The target is a cyclophilin TM1367-like domain-containing protein from Chloroflexota.

Target sequence: MSDKKIVIQTGDITLNAILFDTSTANKIFNQLPITSLGNRWGDEIYFSIDISDELKDESTDLFNVGDLAFWPPGNAFCIFWGPTPASEKDEIRAASPANLIGQIIDNPLELSSISSGEEIIIKVSE

Starting binder sequence: QSPEVQKLFEEILALIRKGKLAKESAEDQVLVLNFLSLVAKGEEVSEEQVAKVEAVKAEMEAQ

The two are predicted to dock like this:
Amino acid sequence: MSDKKIVIQTGDITLNAILFDTSTANKIFNQLPITSLGNRWGDEIYFSIDISDELKDESTDLFNVGDLAFWPPGNAFCIFWGPTPASEKDEIRAASPANLIGQIIDNPLELSSISSGEEIIIKVSE
Amino acid sequence: QSPEVQKLFEEILALIRKGKLAKESAEDQVLVLNFLSLVAKGEEVSEEQVAKVEAVKAEMEAQ
Repeated sequence: MSDKKIVIQTGDITLNAILFDTSTANKIFNQLPITSLGNRWGDEIYFSIDISDELKDESTDLFNVGDLAFWPPGNAFCIFWGPTPASEKDEIRAASPANLIGQIIDNPLELSSISSGEEIIIKVSE
Repeated sequence: QSPEVQKLFEEILALIRKGKLAKESAEDQVLVLNFLSLVAKGEEVSEEQVAKVEAVKAEMEAQ
């Protein structure tokens, strides 16, 4: 199966990303486009989506720069680009485990200026 | 934020780093994250929210 290409848009920022071939990621892909309001938490932005799922084998509470994840407790799409309030040192730590669902291809540090309340659009790449 | 709220914030983060939040209900995990987000932004936290988060903290400590 080929990777599923998506675009993340917020304000003037456009970032290419991929969703992996996991059951959680496939559920999300099938519901695109998604528009929601972001909640900033350190160098993470997250937002609720109309999808539920359980923790999967790909779940972890430590992530890499540009990782995309789904957090089951809040049904949240999560975008990481640096440390969160839960992090120690330079690690990227979620509040609790989330399913790894994808990765930003472009430079995720462009998100450093995003604020809570910004509209975020996730859509299929052409 | 009051000294009490700031102390609660730090105690919760310490428990999160020990993996304790993951064992709580989905509702309580969302409640804790909402509290942490408000404190991190310097926004107001109600007495009701503080009381609820204190209860979840006690549950995590009892693990």

Nothing here comes from measurement; every structure and every effect on binding is predicted.

## Mutant 1: L36F

We begin with L36F, in the binder's second helix, and predicted affinity stays about level. Leucine rests against the target's W41, and so does phenylalanine, while binder S37 loses its hydrogen bond to target Y46. The ring seems to fit without adding anything, so the starting design remains the parent sequence.

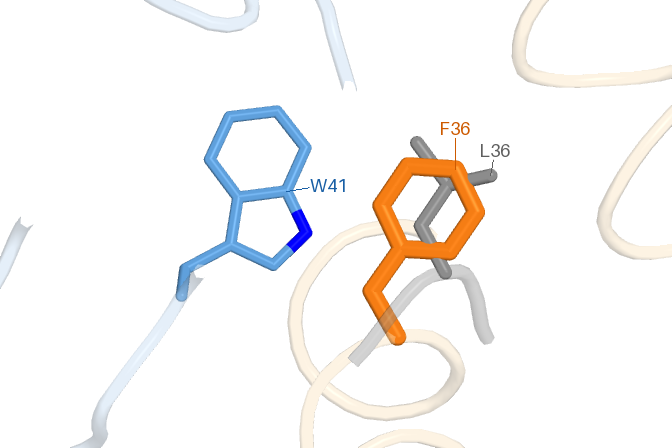
L36F beside target W41, with the old side chain in gray, the new one in orange and the target's residues in blue. The close-ups each come from a single predicted structure, whose polar contacts are dashed; some don't hold up in repeat predictions, and the text doesn't count them.

## Mutant 2: A26I/L36I

Next comes A26I/L36I, which the calculation strongly disfavors. In the parent sequence, these second-helix residues meet target P73 and W41 respectively, but the mutant cannot be placed reliably. Isoleucine branches close to the backbone and may fit poorly at either site.

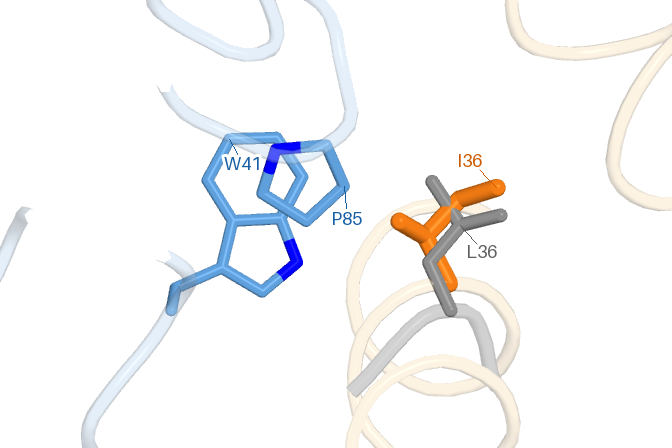
L36I, shown with target W41 and P85.

## Mutant 3: R17K/L21Q

With R17K/L21Q, predicted affinity falls sharply. Binder R17, in the first helix, hydrogen-bonds to the backbone of target P85 and A86, while L21, in the binder's loop, covers target A95. The mutant has no dependable binding geometry. Lysine may not reproduce arginine's hydrogen bonds, and glutamine puts a polar group at a nonpolar contact.

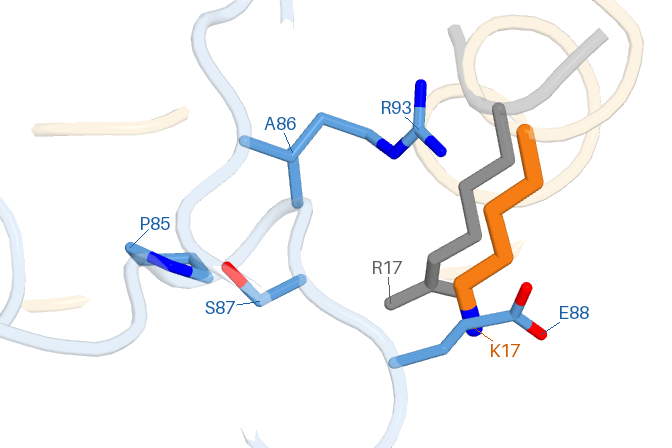
R17K laid onto the parent's pose, near target P85, A86 and E88.

## Mutant 4: Q29R/V30L

The pair Q29R/V30L is predicted to bind far more weakly. Both original residues, on the second helix, lie against target W71 and P73, and Q29 also hydrogen-bonds to target S96. Larger side chains could crowd this patch, although the modelled complex is too uncertain to show it.

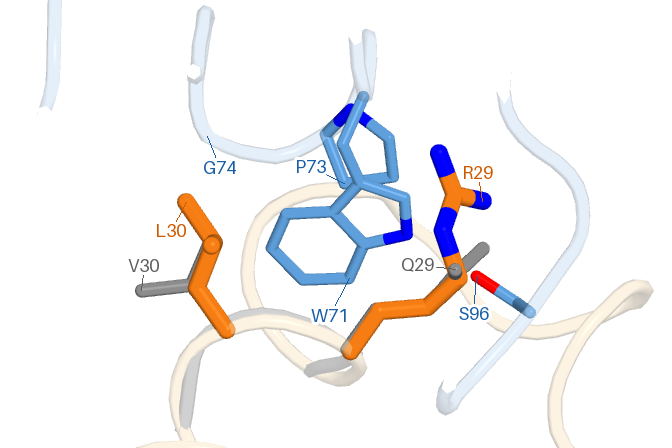
Q29R/V30L superimposed on the parent's pose, with target W71, P73, G74 and S96.

## Mutant 5: V30L

Now take V30L alone: it is predicted to weaken binding. Where valine sits snugly against target W71 and P73, leucine only grazes them and G74. Both side chains are hydrophobic, so shape seems to matter. The loss is smaller than with Q29R/V30L, suggesting that Q29R does harm of its own there.

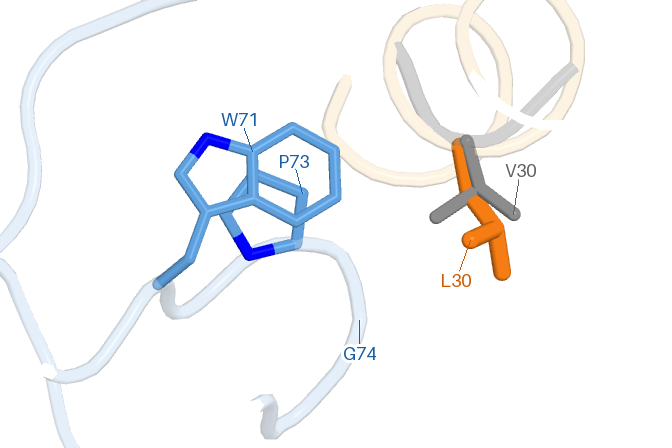
V30L next to target W71, P73 and G74.

## Mutant 6: L33T/L36M

For L33T/L36M, we see a large fall in predicted affinity. Binder L33 normally nestles among the target's aromatic W41, Y46 and W71, with binder L36 also against W41. The mutant finds no convincing placement. Threonine may be too small and polar for that cluster, but we cannot separate its effect from methionine's.

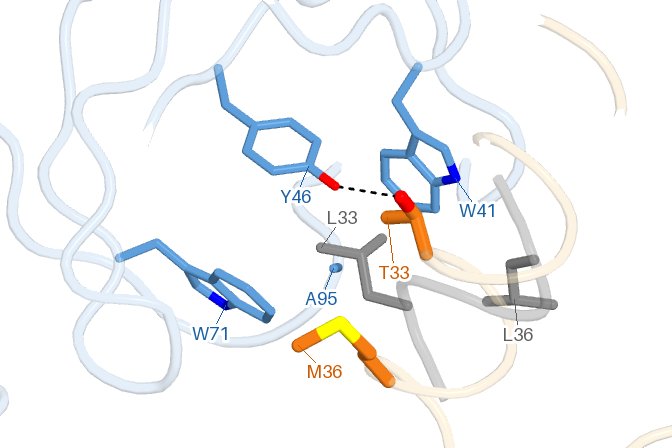
L33T/L36M among target W41, Y46, W71 and A95.

## Mutant 7: R17F/L36V

The calculation heavily disfavors R17F/L36V, and leaves the binder's position unresolved. Phenylalanine cannot donate the hydrogen bonds that arginine gives to the backbone of target P85 and A86, and valine has less reach than leucine toward target W41. Either could account for the loss.

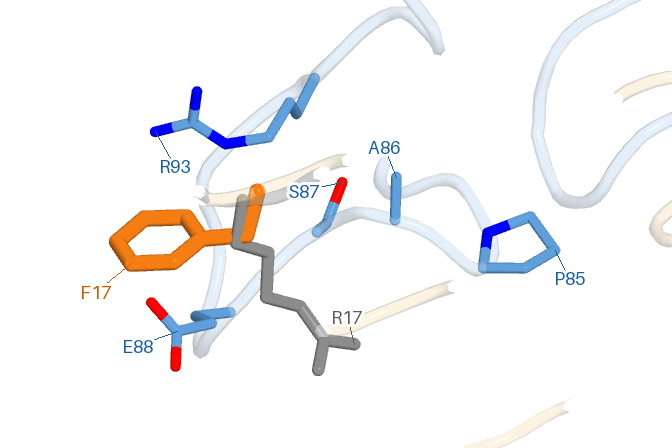
R17F overlaid on the parent's pose, beside the target loop from P85 to E88.

## Mutant 8: L33Y/S37T

L33Y/S37T is predicted to bind much more tightly. Tyrosine keeps leucine's contacts with target W41, Y46 and W71, reaches target A95 and hydrogen-bonds to target E44. Threonine preserves serine's hydrogen bond to target Y46, and binder K41 now meets target S116. We cannot assign the gain to either substitution alone, and both enter the parent sequence.

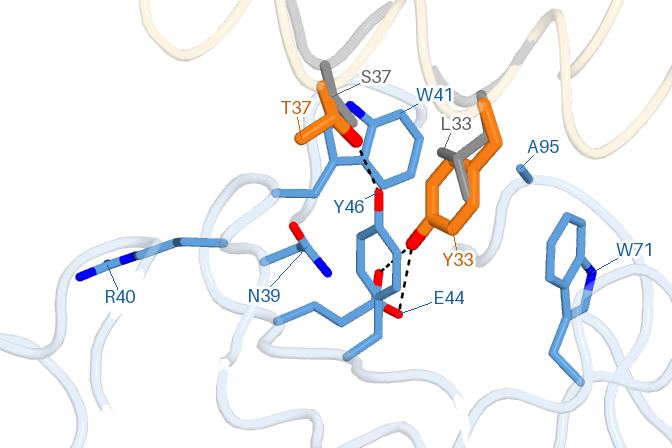
L33Y/S37T with target W41, E44, Y46, W71 and A95.

## Mutant 9: I16F/N34R

Adding I16F/N34R makes predicted affinity fall steeply. In the parent sequence, I16 on the first helix leans on target A95, while N34 on the second just brushes target Y46. Both replacements are bulkier and might not fit, but we have no trustworthy complex in which to check.

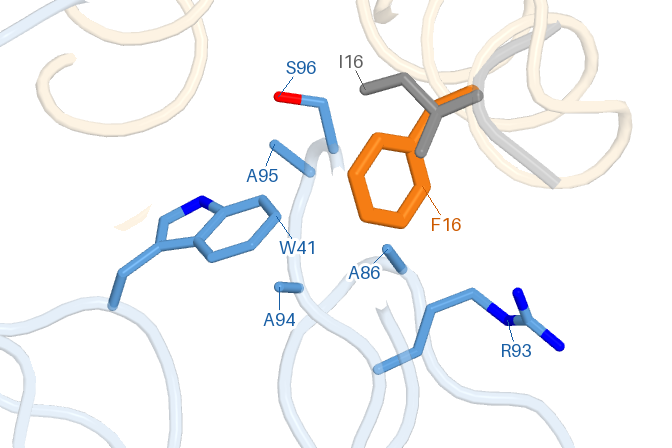
I16F laid onto the parent's pose, near target W41, A86 and A95.

## Mutant 10: A26I/Y33W

A26I/Y33W is predicted to weaken binding greatly, and no clear arrangement emerges. Tryptophan enlarges the side chain in the target's aromatic cluster and lacks tyrosine's hydroxyl for target E44. A26I also appeared in an earlier large loss, which hints at limited room beside target P73 without isolating the cause.

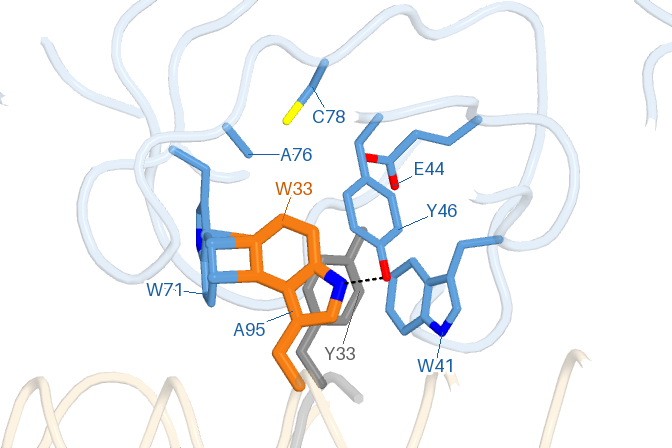
Y33W surrounded by target W41, E44, Y46 and W71.

## Mutant 11: A40V

The single substitution A40V, late in the second helix, is strongly disfavored by the calculation. Alanine hardly reaches target W41, whereas valine makes fuller contact with it. The contacts do not explain this loss, and they remind us that more contact need not mean a better design.

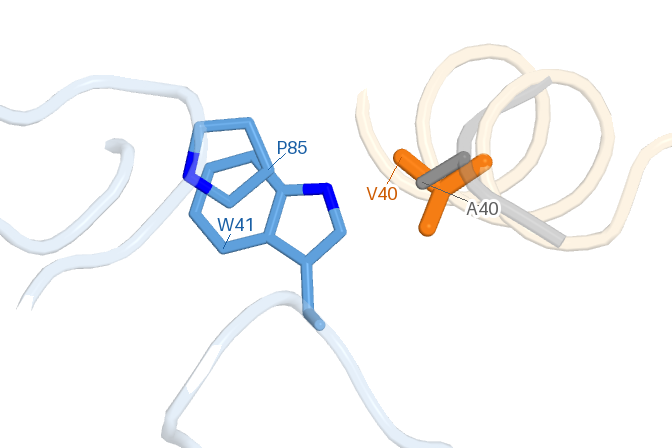
A40V beside target W41 and P85.

## Mutant 12: R17H

Predicted affinity falls a long way with R17H. Arginine hydrogen-bonds to the backbone of target P85 and A86 and lies along target A86 and E88; with histidine, the binder has no reliable placement. This time position 17 changes alone, so we can infer that arginine's reach and hydrogen-bond donors probably matter.

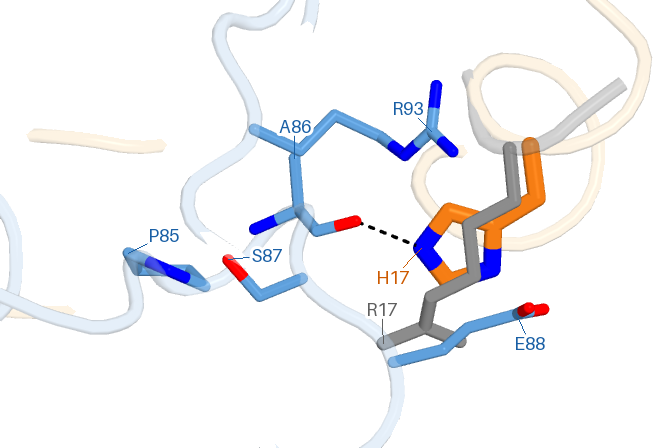
R17H facing target P85, A86, S87 and E88.

## Mutant 13: A40D

The single substitution A40D is predicted to strengthen binding. In place of alanine's glancing contact with target W41, aspartate settles against target W41 and P85 and hydrogen-bonds to the backbone of target G42. Since valine also reaches W41 yet fares badly, the polar interaction is a plausible source of the gain. D40 joins the parent sequence.

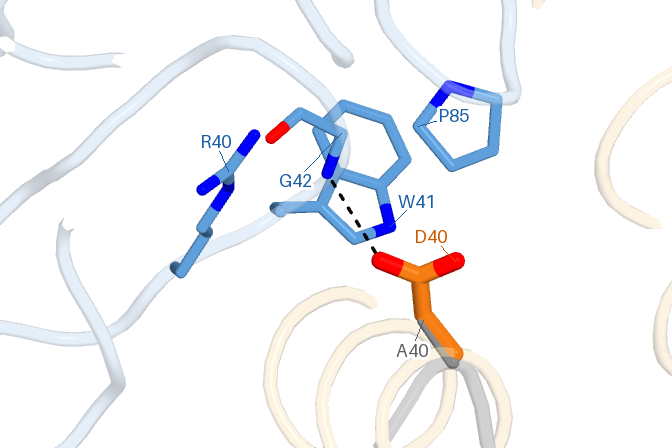
A40D with target R40, W41, G42 and P85.

## Mutant 14: Y33I

Y33I leaves predicted affinity essentially unchanged. Isoleucine still contacts target W41, Y46 and W71, but gives up target A95 and the hydrogen bond to target E44. Those extras appear dispensable as long as a hydrophobic side chain fills the cluster. The parent sequence keeps Y33.

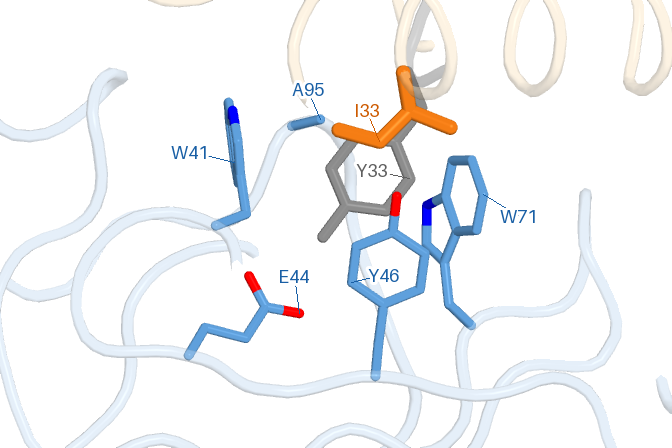
Y33I among target W41, E44, Y46, W71 and A95.

## Mutant 15: Y33L/K41G

The calculation favors Y33L/K41G, which becomes the parent sequence. Leucine holds on to target W41, Y46 and W71 without reaching E44 or A95. At binder position 41, in the second helix, glycine drops lysine's contact with target S116 and makes no lasting one of its own. Contacts are only lost, so they do not explain the gain, and neither substitution can take sole credit.

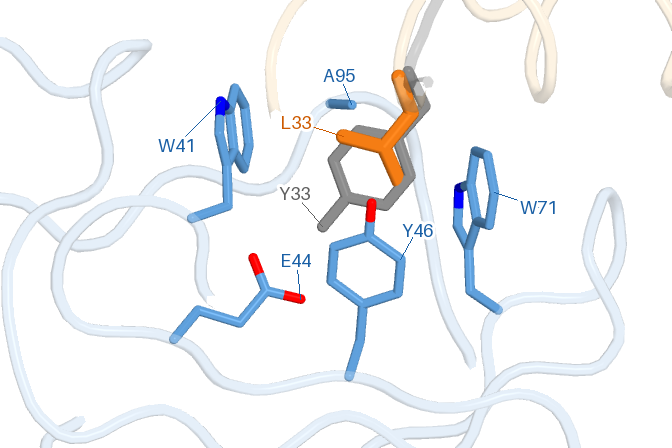
Y33L, shown with target W41, E44, Y46, W71 and A95.

## Mutant 16: L36Y/T37S

With L36Y/T37S, the design is predicted to bind much more weakly. Tyrosine keeps the contact with target W41 and adds P85, but serine only skims target R40 and Y46, losing threonine's hydrogen bond and close contact with Y46.

The changes spread further. Binder F9 and L13 lose target P85 and A86 respectively, binder I16 shifts from target A95 to A86, and binder L33 picks up A95. Perhaps tyrosine displaces the first helix, or serine anchors the second less well.

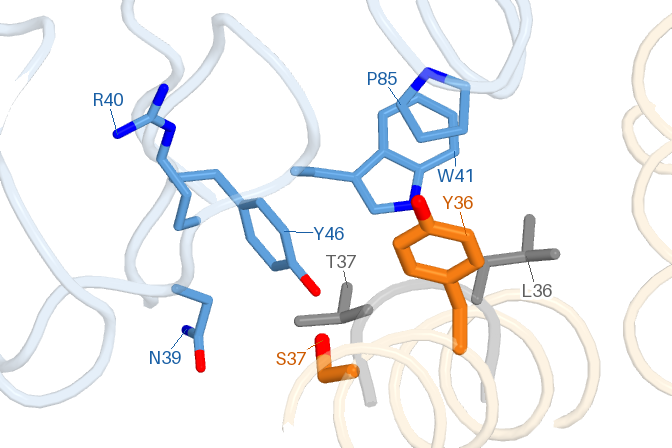
L36Y/T37S near target R40, W41, Y46 and P85.

## What this target wants from a binder

The best design overall is mutant 15, which differs from the start by S37T/A40D/K41G, with position 33 back at leucine. It is predicted to bind far more tightly than the starting design, and its interface is modelled with confidence.

Final binder sequence: QSPEVQKLFEEILALIRKGKLAKESAEDQVLVLNFLTLVDGGEEVSEEQVAKVEAVKAEMEAQ

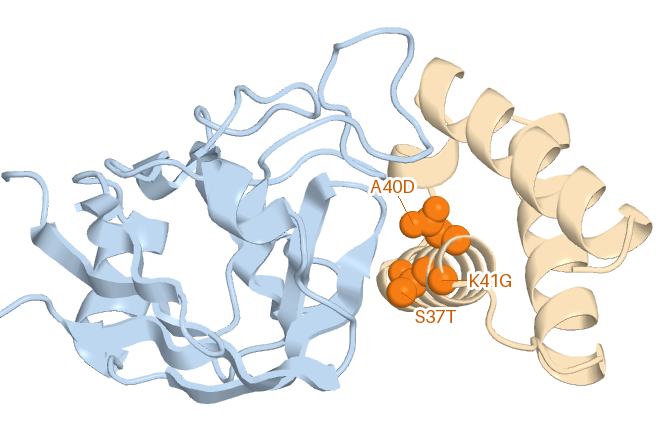
The whole final complex, with the target in pale blue, the binder in pale orange and the side chains that differ from the start as orange spheres.

The predictions favor a second helix that covers the target's W41, Y46, W71 and P73 with well-fitted hydrophobic side chains: valine at binder position 30, leucine at 33 and leucine at 36. Tyrosine and isoleucine also serve at 33, as does phenylalanine at 36. Binder F9, L13, I16, L21 and A22 extend this surface over the target's loops at P85, A86, A95 and P97.

Around that core, the predictions favor polar anchors: binder R17 to the backbone of target P85 and A86, Q29 to target S96, T37 to target Y46, and D40 to the backbone of target G42. Binder position 41 appears to need no target contact.

On their own, R17H, V30L and A40V are the substitutions to avoid. The predictions also discourage more bulk at binder positions 16, 26 and 29, threonine or tryptophan at 33, and tyrosine at 36, though that evidence comes only from paired substitutions.